A binder for this target, a type II toxin-antitoxin system PemK/MazF family toxin from Haloarculaceae, must cover a surface where hydrophobic side chains lie among charged residues and polar loops. The problem is to bury the former without depriving the latter of hydrogen-bonding partners. All structures and binding outcomes here are computed by a model, and none is measured.

Target sequence: MFALQQRDVVNLSYDPYRASGTRSAVVIDGMKTPNHPNIGRIYSLVTITKDSSGQYAQHDWTVPLPKDRTQEGKPSLKNDSVITPWGTFNVAPADIDGQYTRLSDNGMKRILLAFKRMLLDDVNTE

Starting binder sequence: DDDDEIIFILIYIYNALRSGNRRFSEYYFDYFVDFFAEERGPEDREIIEELMEIVERLAKRFPRFFPP

Predicted structure:
């Protein structure tokens, strides 16, 4: 029952956007679902991607995530990466393979700001 | 609560809409809407309907921005 917490960096047993492989992601939030036999808890995650082509770095919502943007005393990420807020998804706990680090507070605040811009500023400008 | 709670609820709804055609039924989508309405009080139904329309437009807009 020690649930994952916001800022935790996890590995998924699958990649929601590819036919095979695994995916690293950041926990945004977790919620307990109602009494449903097939669902007990849902986590909202956002993907971490290497962005080797540089295509995502040019979008205004993309958040740079240098590999050292982790909590003091925790491992760095494998690569300098980016966060793409539109690349968020819900998972069940069974899909999470493990937690291997945790973002710094500043790293998480930048991600949350990007979500606010994506979801709220687009609403206001239309 | 605060602005962060609203953002988290919107993220869950956005994710449900994007995955609901494959993984979540309309039942779970209605649950998220009802949960949001209960937290914001009796006037929130109209606000939630507006937010859902906006989130639906965003979900359709963003398929081309999926991470690799």
């Amino acid at each position: 029952m020690f649930a994952l917490q916001q800022r935790d960096v996890v590995n998924l047993s699958y990649d929601p956007y590819r036919a095979s492989g695994t995916r690293s992601a950041v926990v945004i939030d977790g919620m307990k679902t109602p009494n449903h036999p097939n669902i007990g808890r849902i986590y909202s995650l956002v993907t971490i991607t290497k962005d080797s082509s540089g295509q995502y770095a040019q979008h205004d919502w993309t958040v740079p995530l240098p590999k050292d943007r982790t909590q003091e005393g925790k491992p760095s990420l494998k690569n300098d990466s980016v966060i793409t807020p539109w690349g968020t998804f819900n998972v069940a706990p069974a899909d999470i393979d493990g937690q291997y680090t945790r973002l710094s507070d500043n790293g998480m605040k930048r991600i949350l700001l990007a979500f606010k811009r994506m979801l709220l500023d687009d609403v206001n400008t239309e | 609560d605060d602005d962060d709670e609203i953002i988290f609820i919107l993220i869950y709804i956005y994710n449900a809409l994007r995955s609901g055609n494959r993984r979540f039924s309309e039942y779970y989508f209605d649950y998220f809407v009802d949960f949001f309405a209960e937290e914001r009080g009796p006037e929130d139904r109209e606000i939630i309907e507006e937010l859902m329309e906006i989130v639906e437009r965003l979900a359709k807009r963003f398929p081309r921005f999926f991470p690799p």

The binder has 68 residues, forming three helices and a C-terminal loop. Helix 1 runs past the target's Ile28, Phe115 and Leu119 to the strand holding Thr88 and Asn90. Each step makes one or more replacements in the template, the best design so far, and is compared with it.

Step 1 makes Tyr12Phe in helix 1. The tyrosine hydrogen-bonds to the target's Asp29 and the Met31 backbone, and lies against Met31, Ile42, Ser44 and Asn90. The variant ranks higher and becomes the template. Phenylalanine keeps the packing on Met31, Ile42 and Asn90 and adds a backbone hydrogen bond to Asn90. The hydroxyl's bonds apparently do not repay the cost of accommodating it.

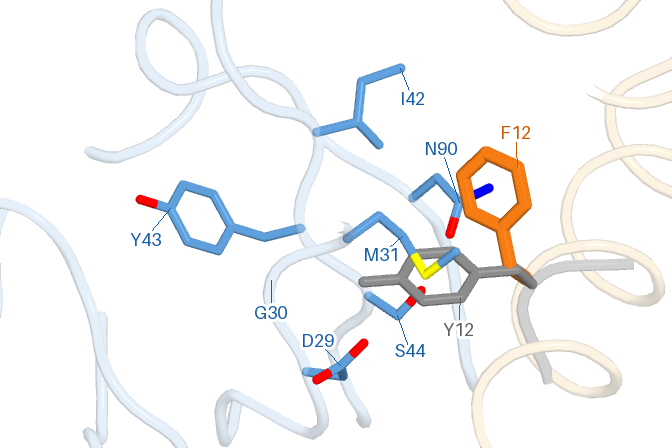
Tyr12Phe near target Asp29, Met31, Ile42 and Asn90, with the old side chain gray, the new one orange and target residues blue. These views use one predicted model apiece and draw its polar contacts as dashes; the text goes by what most predictions agree on, which may be fewer bonds.

Step 2 introduces Phe65Tyr in the C-terminal loop, where the ring rests on the target's Pro16, Tyr17 and Gly87. Predicted binding is weaker. Tyrosine holds no stable contact, which suggests that a polar tip suits this patch poorly.

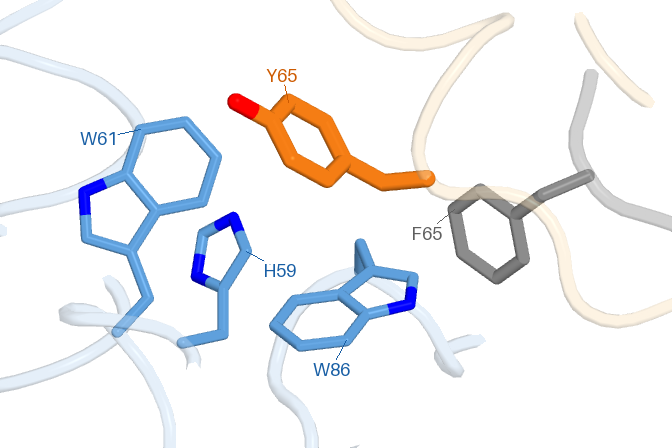
Phe65Tyr with target His59, Trp61 and Trp86, the old binder superimposed on the new pose.

In step 3, Pro68Gln changes the binder's last residue, which has no lasting contact with the target. This design ranks lower. Glutamine only grazes the target's Arg18, and binder Tyr14 loses its hold on target Trp86. Proline may help by restraining the tail, though the contacts do not establish this.

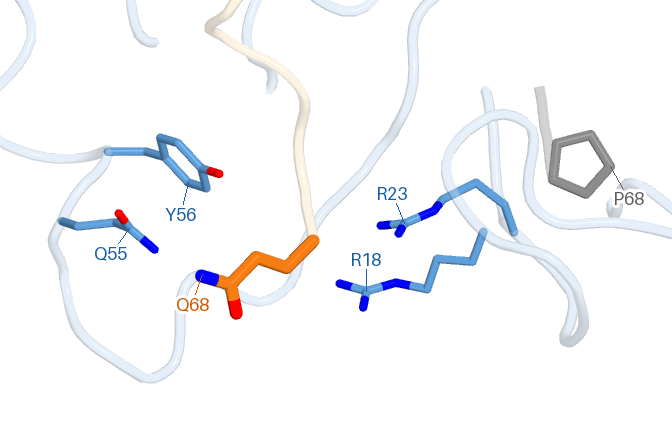
Pro68Gln with target Arg18, Arg23, Gln55 and Tyr56, the old binder overlaid on the new pose.

Step 4 pairs Asp4Glu in helix 1 with Phe62Tyr in the loop. Asp4 forms a salt bridge with the target's Lys116, and Phe62 sits against its Trp61 and Trp86. The pair is predicted to bind worse. The model cannot place this variant reliably, so its contacts offer no explanation, and neither replacement can be singled out.

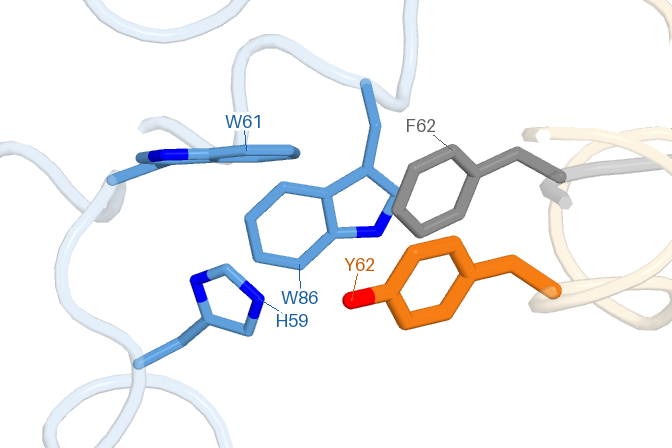
Phe62Tyr near target His59, Trp61 and Trp86, the variant placed on the earlier design's pose.

Step 5 applies Phe35Arg to a helix 2 residue without steady target contact. The ranking is essentially unchanged, and the template stays. Arginine also finds no partner, consistent with a position outside the interface.

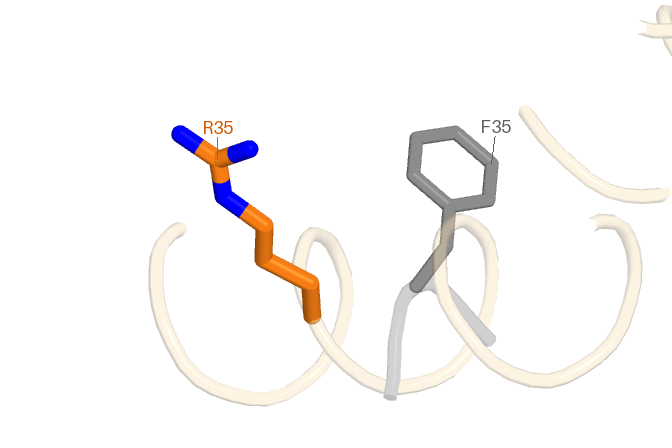
Phe35Arg, the old binder overlaid on the new pose, with no target residue near enough to draw.

Step 6 combines Ile54Arg and Arg61Lys in helix 3 with Phe65Leu. Ile54 touches the target's Leu119, Asp122 and Val123, Arg61 leans on its Trp61, and Phe65 covers its Pro16, Tyr17 and Gly87. The combination is predicted to bind more tightly, and all three are carried forward. Arg54 still packs on Leu119 and also hydrogen-bonds to the backbone of Met118, Leu119 and Leu120, at the end of a target helix where free carbonyls suit a positive donor. Leu65 provides a nonpolar contact with target Tyr17 and Phe89, while Lys61 disengages. The new hydrogen bonds are a plausible source of the gain, but no replacement is isolated.

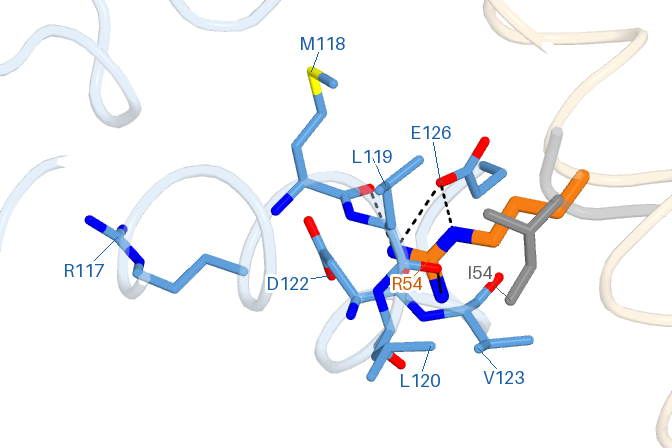
Ile54Arg beside target Met118, Leu119, Leu120, Asp122 and Val123.

Step 7 makes Phe12Leu and, in helix 2, Arg23Gln. Phe12 contacts the target's Ile42 and Asn90, whereas Arg23 just brushes its Ile39. The result ranks higher and is the new template. Leu12 keeps the backbone bond to Asn90 and settles against target Thr33, and Gln23 lightly meets target His36 and Asn38. An aliphatic side chain may fit position 12 more easily than a ring, although this step alone cannot divide the credit.

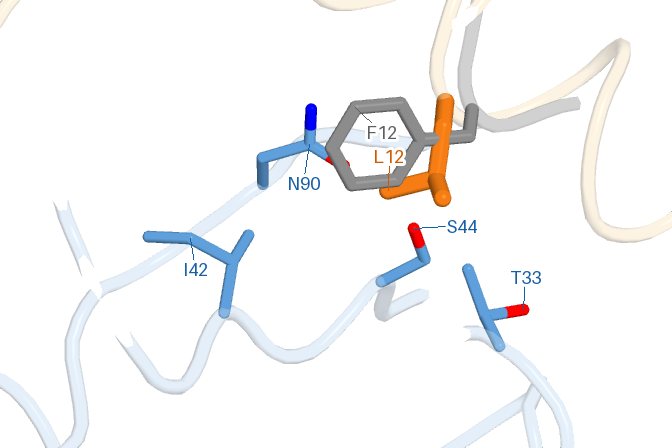
Phe12Leu among target Thr33, Ile42, Ser44 and Asn90.

Step 8 tests Phe66Arg in the loop, where phenylalanine touches only the target's Tyr17. The variant is predicted to bind better, and Arg66 is retained. It stretches along target Pro16, Tyr17, Arg18 and Ala19, hydrogen-bonding to the Arg18 backbone while its own main chain pairs with that of Pro16. A long side chain ending in hydrogen-bond donors probably suits this loop because it can both pack and satisfy exposed backbone groups.

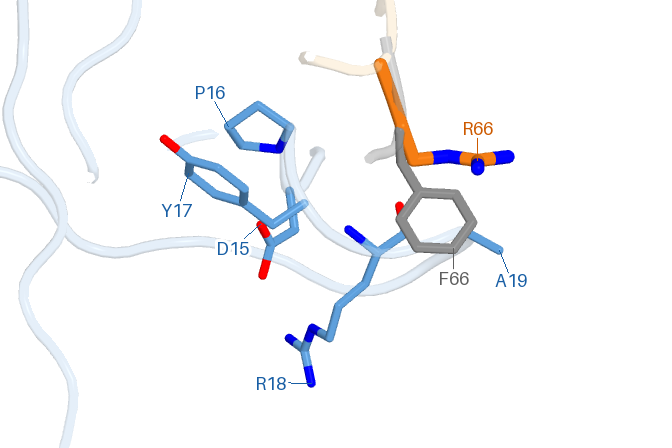
Phe66Arg alongside the target loop from Asp15 to Ala19.

Step 9 brings together Phe8Leu, Phe36Lys and Phe62Met. Phe8, in helix 1, packs against the target's Ile28, Asp29 and Leu112, and Phe62 against its Trp61 and Trp86. Phe36, in helix 2, has no steady partner. This variant ranks far lower. The pose shifts, and Leu8 reaches target Lys32 but loses Leu112. Met62 stays on the tryptophans, and Lys36 remains unengaged. Reduced hydrophobic bulk at position 8 is a candidate cause, but the other replacements may contribute.

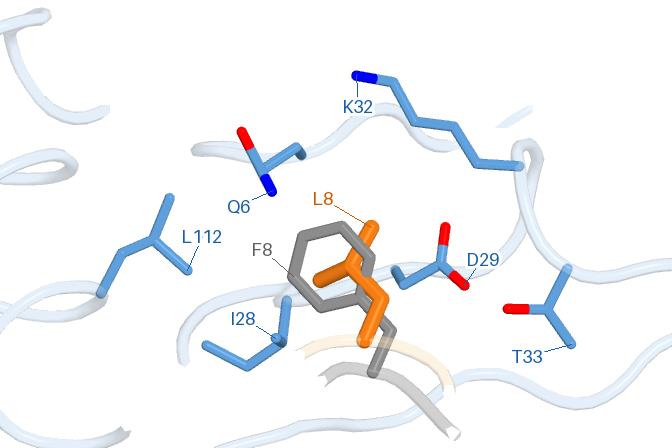
Phe8Leu with target Ile28, Asp29, Lys32 and Leu112.

Step 10 makes Leu12Phe alone. The leucine now lies against the target's Lys32 and bonds through its backbone to Asn90. The design is predicted to bind more weakly. The ring regains target Met31, Ile42 and Asn90, but binder Tyr27 loses contact with target Pro34 and Asn35. This isolates a preference for leucine over phenylalanine, perhaps because the ring alters how helix 2 meets the neighboring target loop.

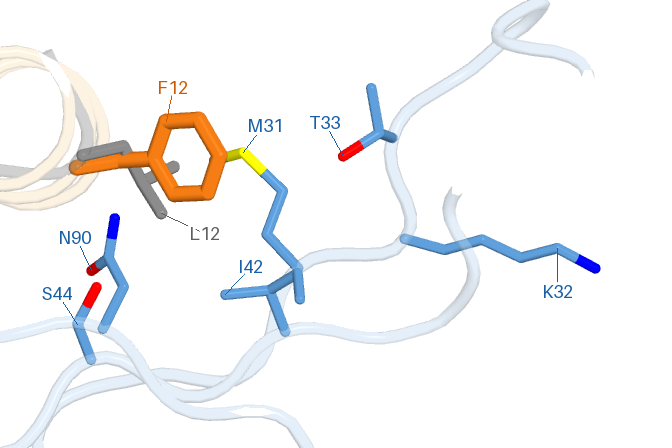
Leu12Phe among target Met31, Lys32, Ile42 and Asn90.

In step 11, Ile7Leu alters a helix 1 residue packed on the target's Phe115, Lys116 and Leu120. Predicted binding is about the same, so isoleucine stays. Leucine keeps these partners and adds target Leu119, which binder Ile11 gives up. The two isomers seem to cover this helix face equally well.

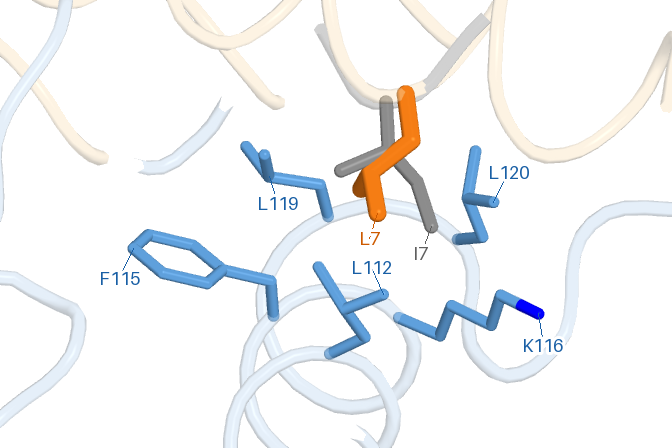
Ile7Leu facing target Phe115, Lys116, Leu119 and Leu120.

Step 12 introduces Tyr27Ser in helix 2. Tyrosine lies across the target's Pro34, His36 and Ile39 and hydrogen-bonds to the Asn35 backbone. The replacement ranks lower. Serine makes only a faint contact with His36, so its hydroxyl probably lacks the reach and packing surface that the ring supplies.

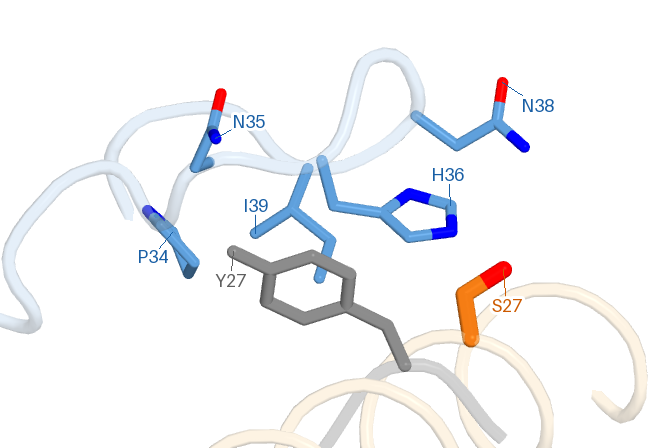
Tyr27Ser near target Pro34, Asn35, His36 and Ile39.

Step 13 couples Ile9Leu with Leu12Phe in helix 1. Ile9 has no persistent target contact, and Leu12 touches the target's Lys32 and Asn90. The pair is predicted to bind far worse. Phe12 packs on target Thr33, Ile42 and Asn90, binder Tyr27 leaves target Pro34 and Ile39, and Leu9 stays uninvolved. The drop exceeds that for Leu12Phe alone, suggesting an added cost from Ile9Leu that its own contacts do not explain.

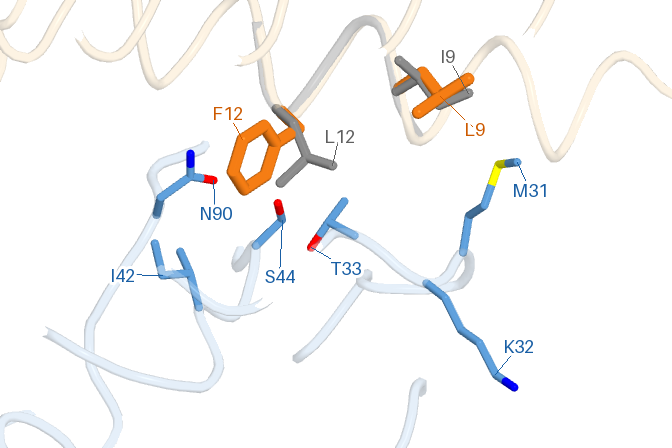
Leu12Phe and Ile9Leu, with target Lys32, Thr33, Ile42 and Asn90.

Step 14 makes Asp3Val, Leu12Val and Leu58Phe. Asp3 skims the target's Lys116 and Thr125, Leu12 meets its Lys32 and Asn90, and Leu58, in helix 3, packs on its Trp61 and Met118. The design ranks far lower. Val3 only grazes Lys116, Val12 trades Lys32 for Asp29 while keeping the Asn90 bond, and Phe58 adds target Leu119. Valine may be too short at position 12, or phenylalanine too bulky at 58, but this step cannot separate the effects.

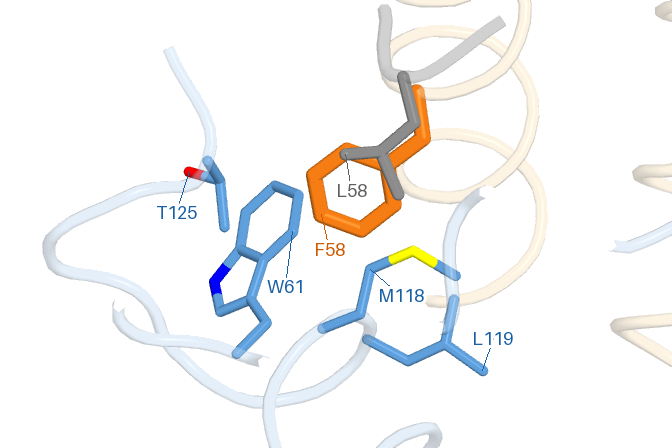
Leu58Phe with target Trp61, Met118, Leu119 and Thr125.

Step 15 joins Phe32Leu, Phe35Arg and Pro68Gln. Neither helix 2 phenylalanine has a steady target contact, while Pro68 now rests on the target's Tyr14 and Asp95. The variant ranks about level with the template and is not adopted. Leu32 and Arg35 remain off the interface, and Gln68 packs on and hydrogen-bonds to target Tyr14. That bond may explain why glutamine is tolerated here, unlike in step 3, though compensation by the other replacements is possible.

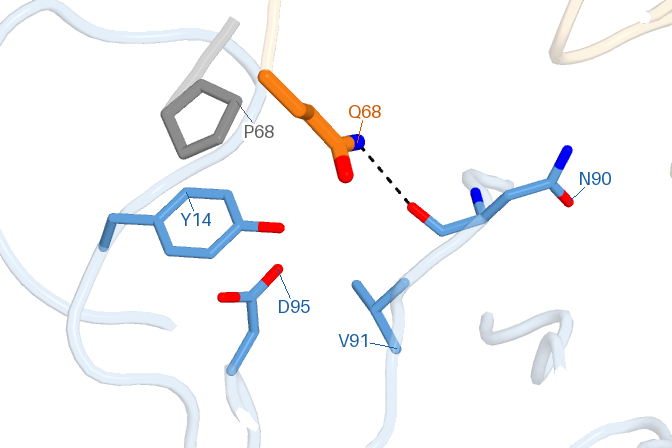
Pro68Gln with target Tyr14, Asn90, Val91 and Asp95, the old binder superimposed on the new pose.

Step 16 examines Leu58Phe alone, at the contact with the target's Trp61 and Met118. The variant is predicted to bind far more weakly. The ring keeps both partners and reaches target Leu119, but binder Ile11 loses Leu119 and binder Leu12 loses Lys32. The extra bulk probably disturbs the seating of helix 1. This replacement could by itself account for step 14, which leaves the effect of the two valines unresolved.

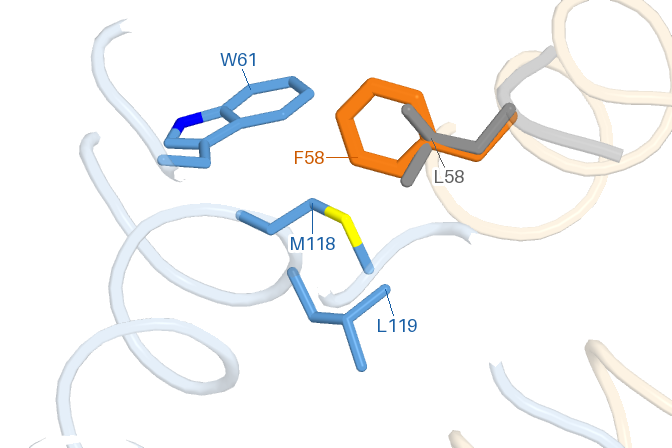
Leu58Phe beside target Trp61, Met118 and Leu119.

Step 17 combines Ile7Leu with Ser19Ala in helix 1. Ile7 touches the target's Phe115, Lys116 and Leu120, and Ser19 has no regular partner. The ranking hardly moves, and the template is kept. Leu7 again adds target Leu119 and Ala19 gains no contact, so both appear neutral.

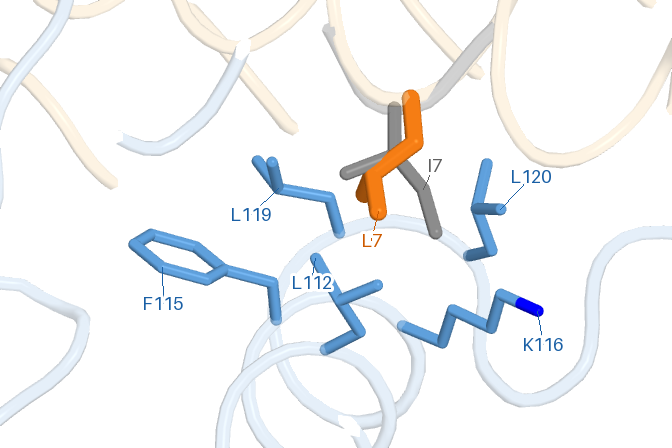
Ile7Leu with target Leu112, Phe115, Lys116, Leu119 and Leu120.

Step 18 makes Ile6Glu in helix 1 together with Phe62Tyr. Ile6 marginally contacts the target's Leu120 and Thr125, and Phe62 packs on its Trp61 and Trp86. Predicted binding is worse. Glu6 has no stable contact, while Tyr62 keeps both tryptophans. Both variants carrying Tyr62 rank lower, hinting that a hydroxyl is unwelcome there, but each includes a second replacement.

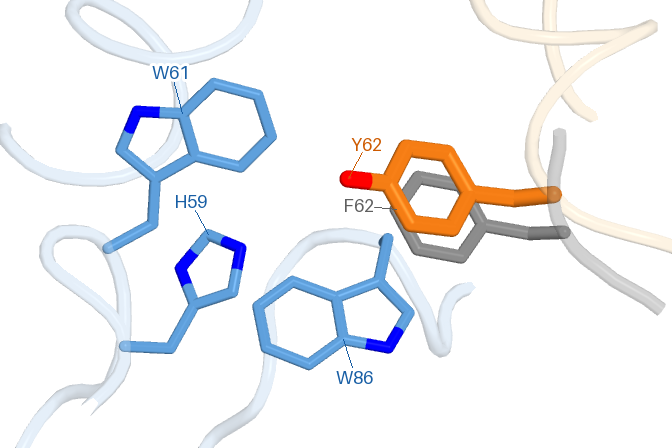
Phe62Tyr next to target His59, Trp61 and Trp86.

Step 19 introduces Asp4Pro, Arg18Tyr and Phe36Tyr. Asp4 now only brushes the target's Leu112, and Phe36 has no steady contact. Binder Arg18, in helix 1, packs on and hydrogen-bonds to target Tyr17, and also bonds to the backbone of Trp86 and Thr88. The variant ranks far lower. The pose moves, none of the new residues holds a contact, and binder Leu12 loses its bond to target Asn90. Loss of the arginine's network is a likely cause, although proline could also distort the start of the helix.

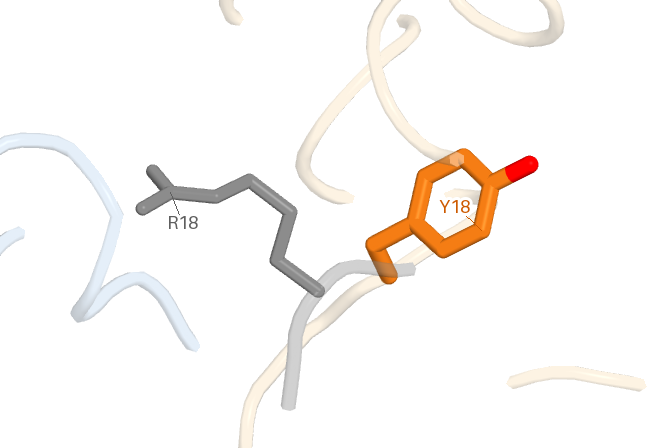
Arg18Tyr, the old binder overlaid on the new pose, with no target residue within drawing range.

The best design overall is the template from step 8, carrying Tyr12Leu, Arg23Gln, Ile54Arg, Arg61Lys, Phe65Leu and Phe66Arg. It is predicted to bind far better than the starting binder, and its interface is modelled with confidence.

Best design sequence: DDDDEIIFILILIYNALRSGNRQFSEYYFDYFVDFFAEERGPEDREIIEELMERVERLAKKFPRLRPP

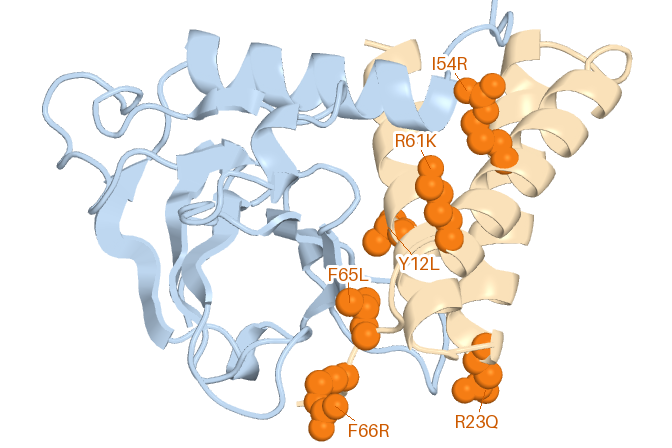
The complete final complex, with the target pale blue, the binder pale orange and side chains that differ from the start as orange spheres.

The predictions favor a hydrophobic helix 1 face, with binder Ile7 (or leucine), Phe8, Leu10 and Ile11 covering the target's Ile28, Leu112, Phe115, Leu119 and Leu120. Position 12 does best with leucine, and binder Tyr14, Asn15 and Arg18 supply hydrogen bonds along target Trp86 to Asn90. Binder Tyr27 offers a long aromatic side chain to the target's Pro34 loop, while Leu58, Phe62 and Leu65 give nonpolar cover to target Trp61, Met118, Trp86 and Tyr17. Arginine suits exposed target backbone, most clearly at binder position 66 and probably at 18 and 54.

The predictions disfavor aromatic rings at binder position 12, phenylalanine at 58, serine at 27 and tyrosine at 65. Replacing Phe8, Arg18 or Phe62 also looks risky, although that evidence comes only from combined replacements.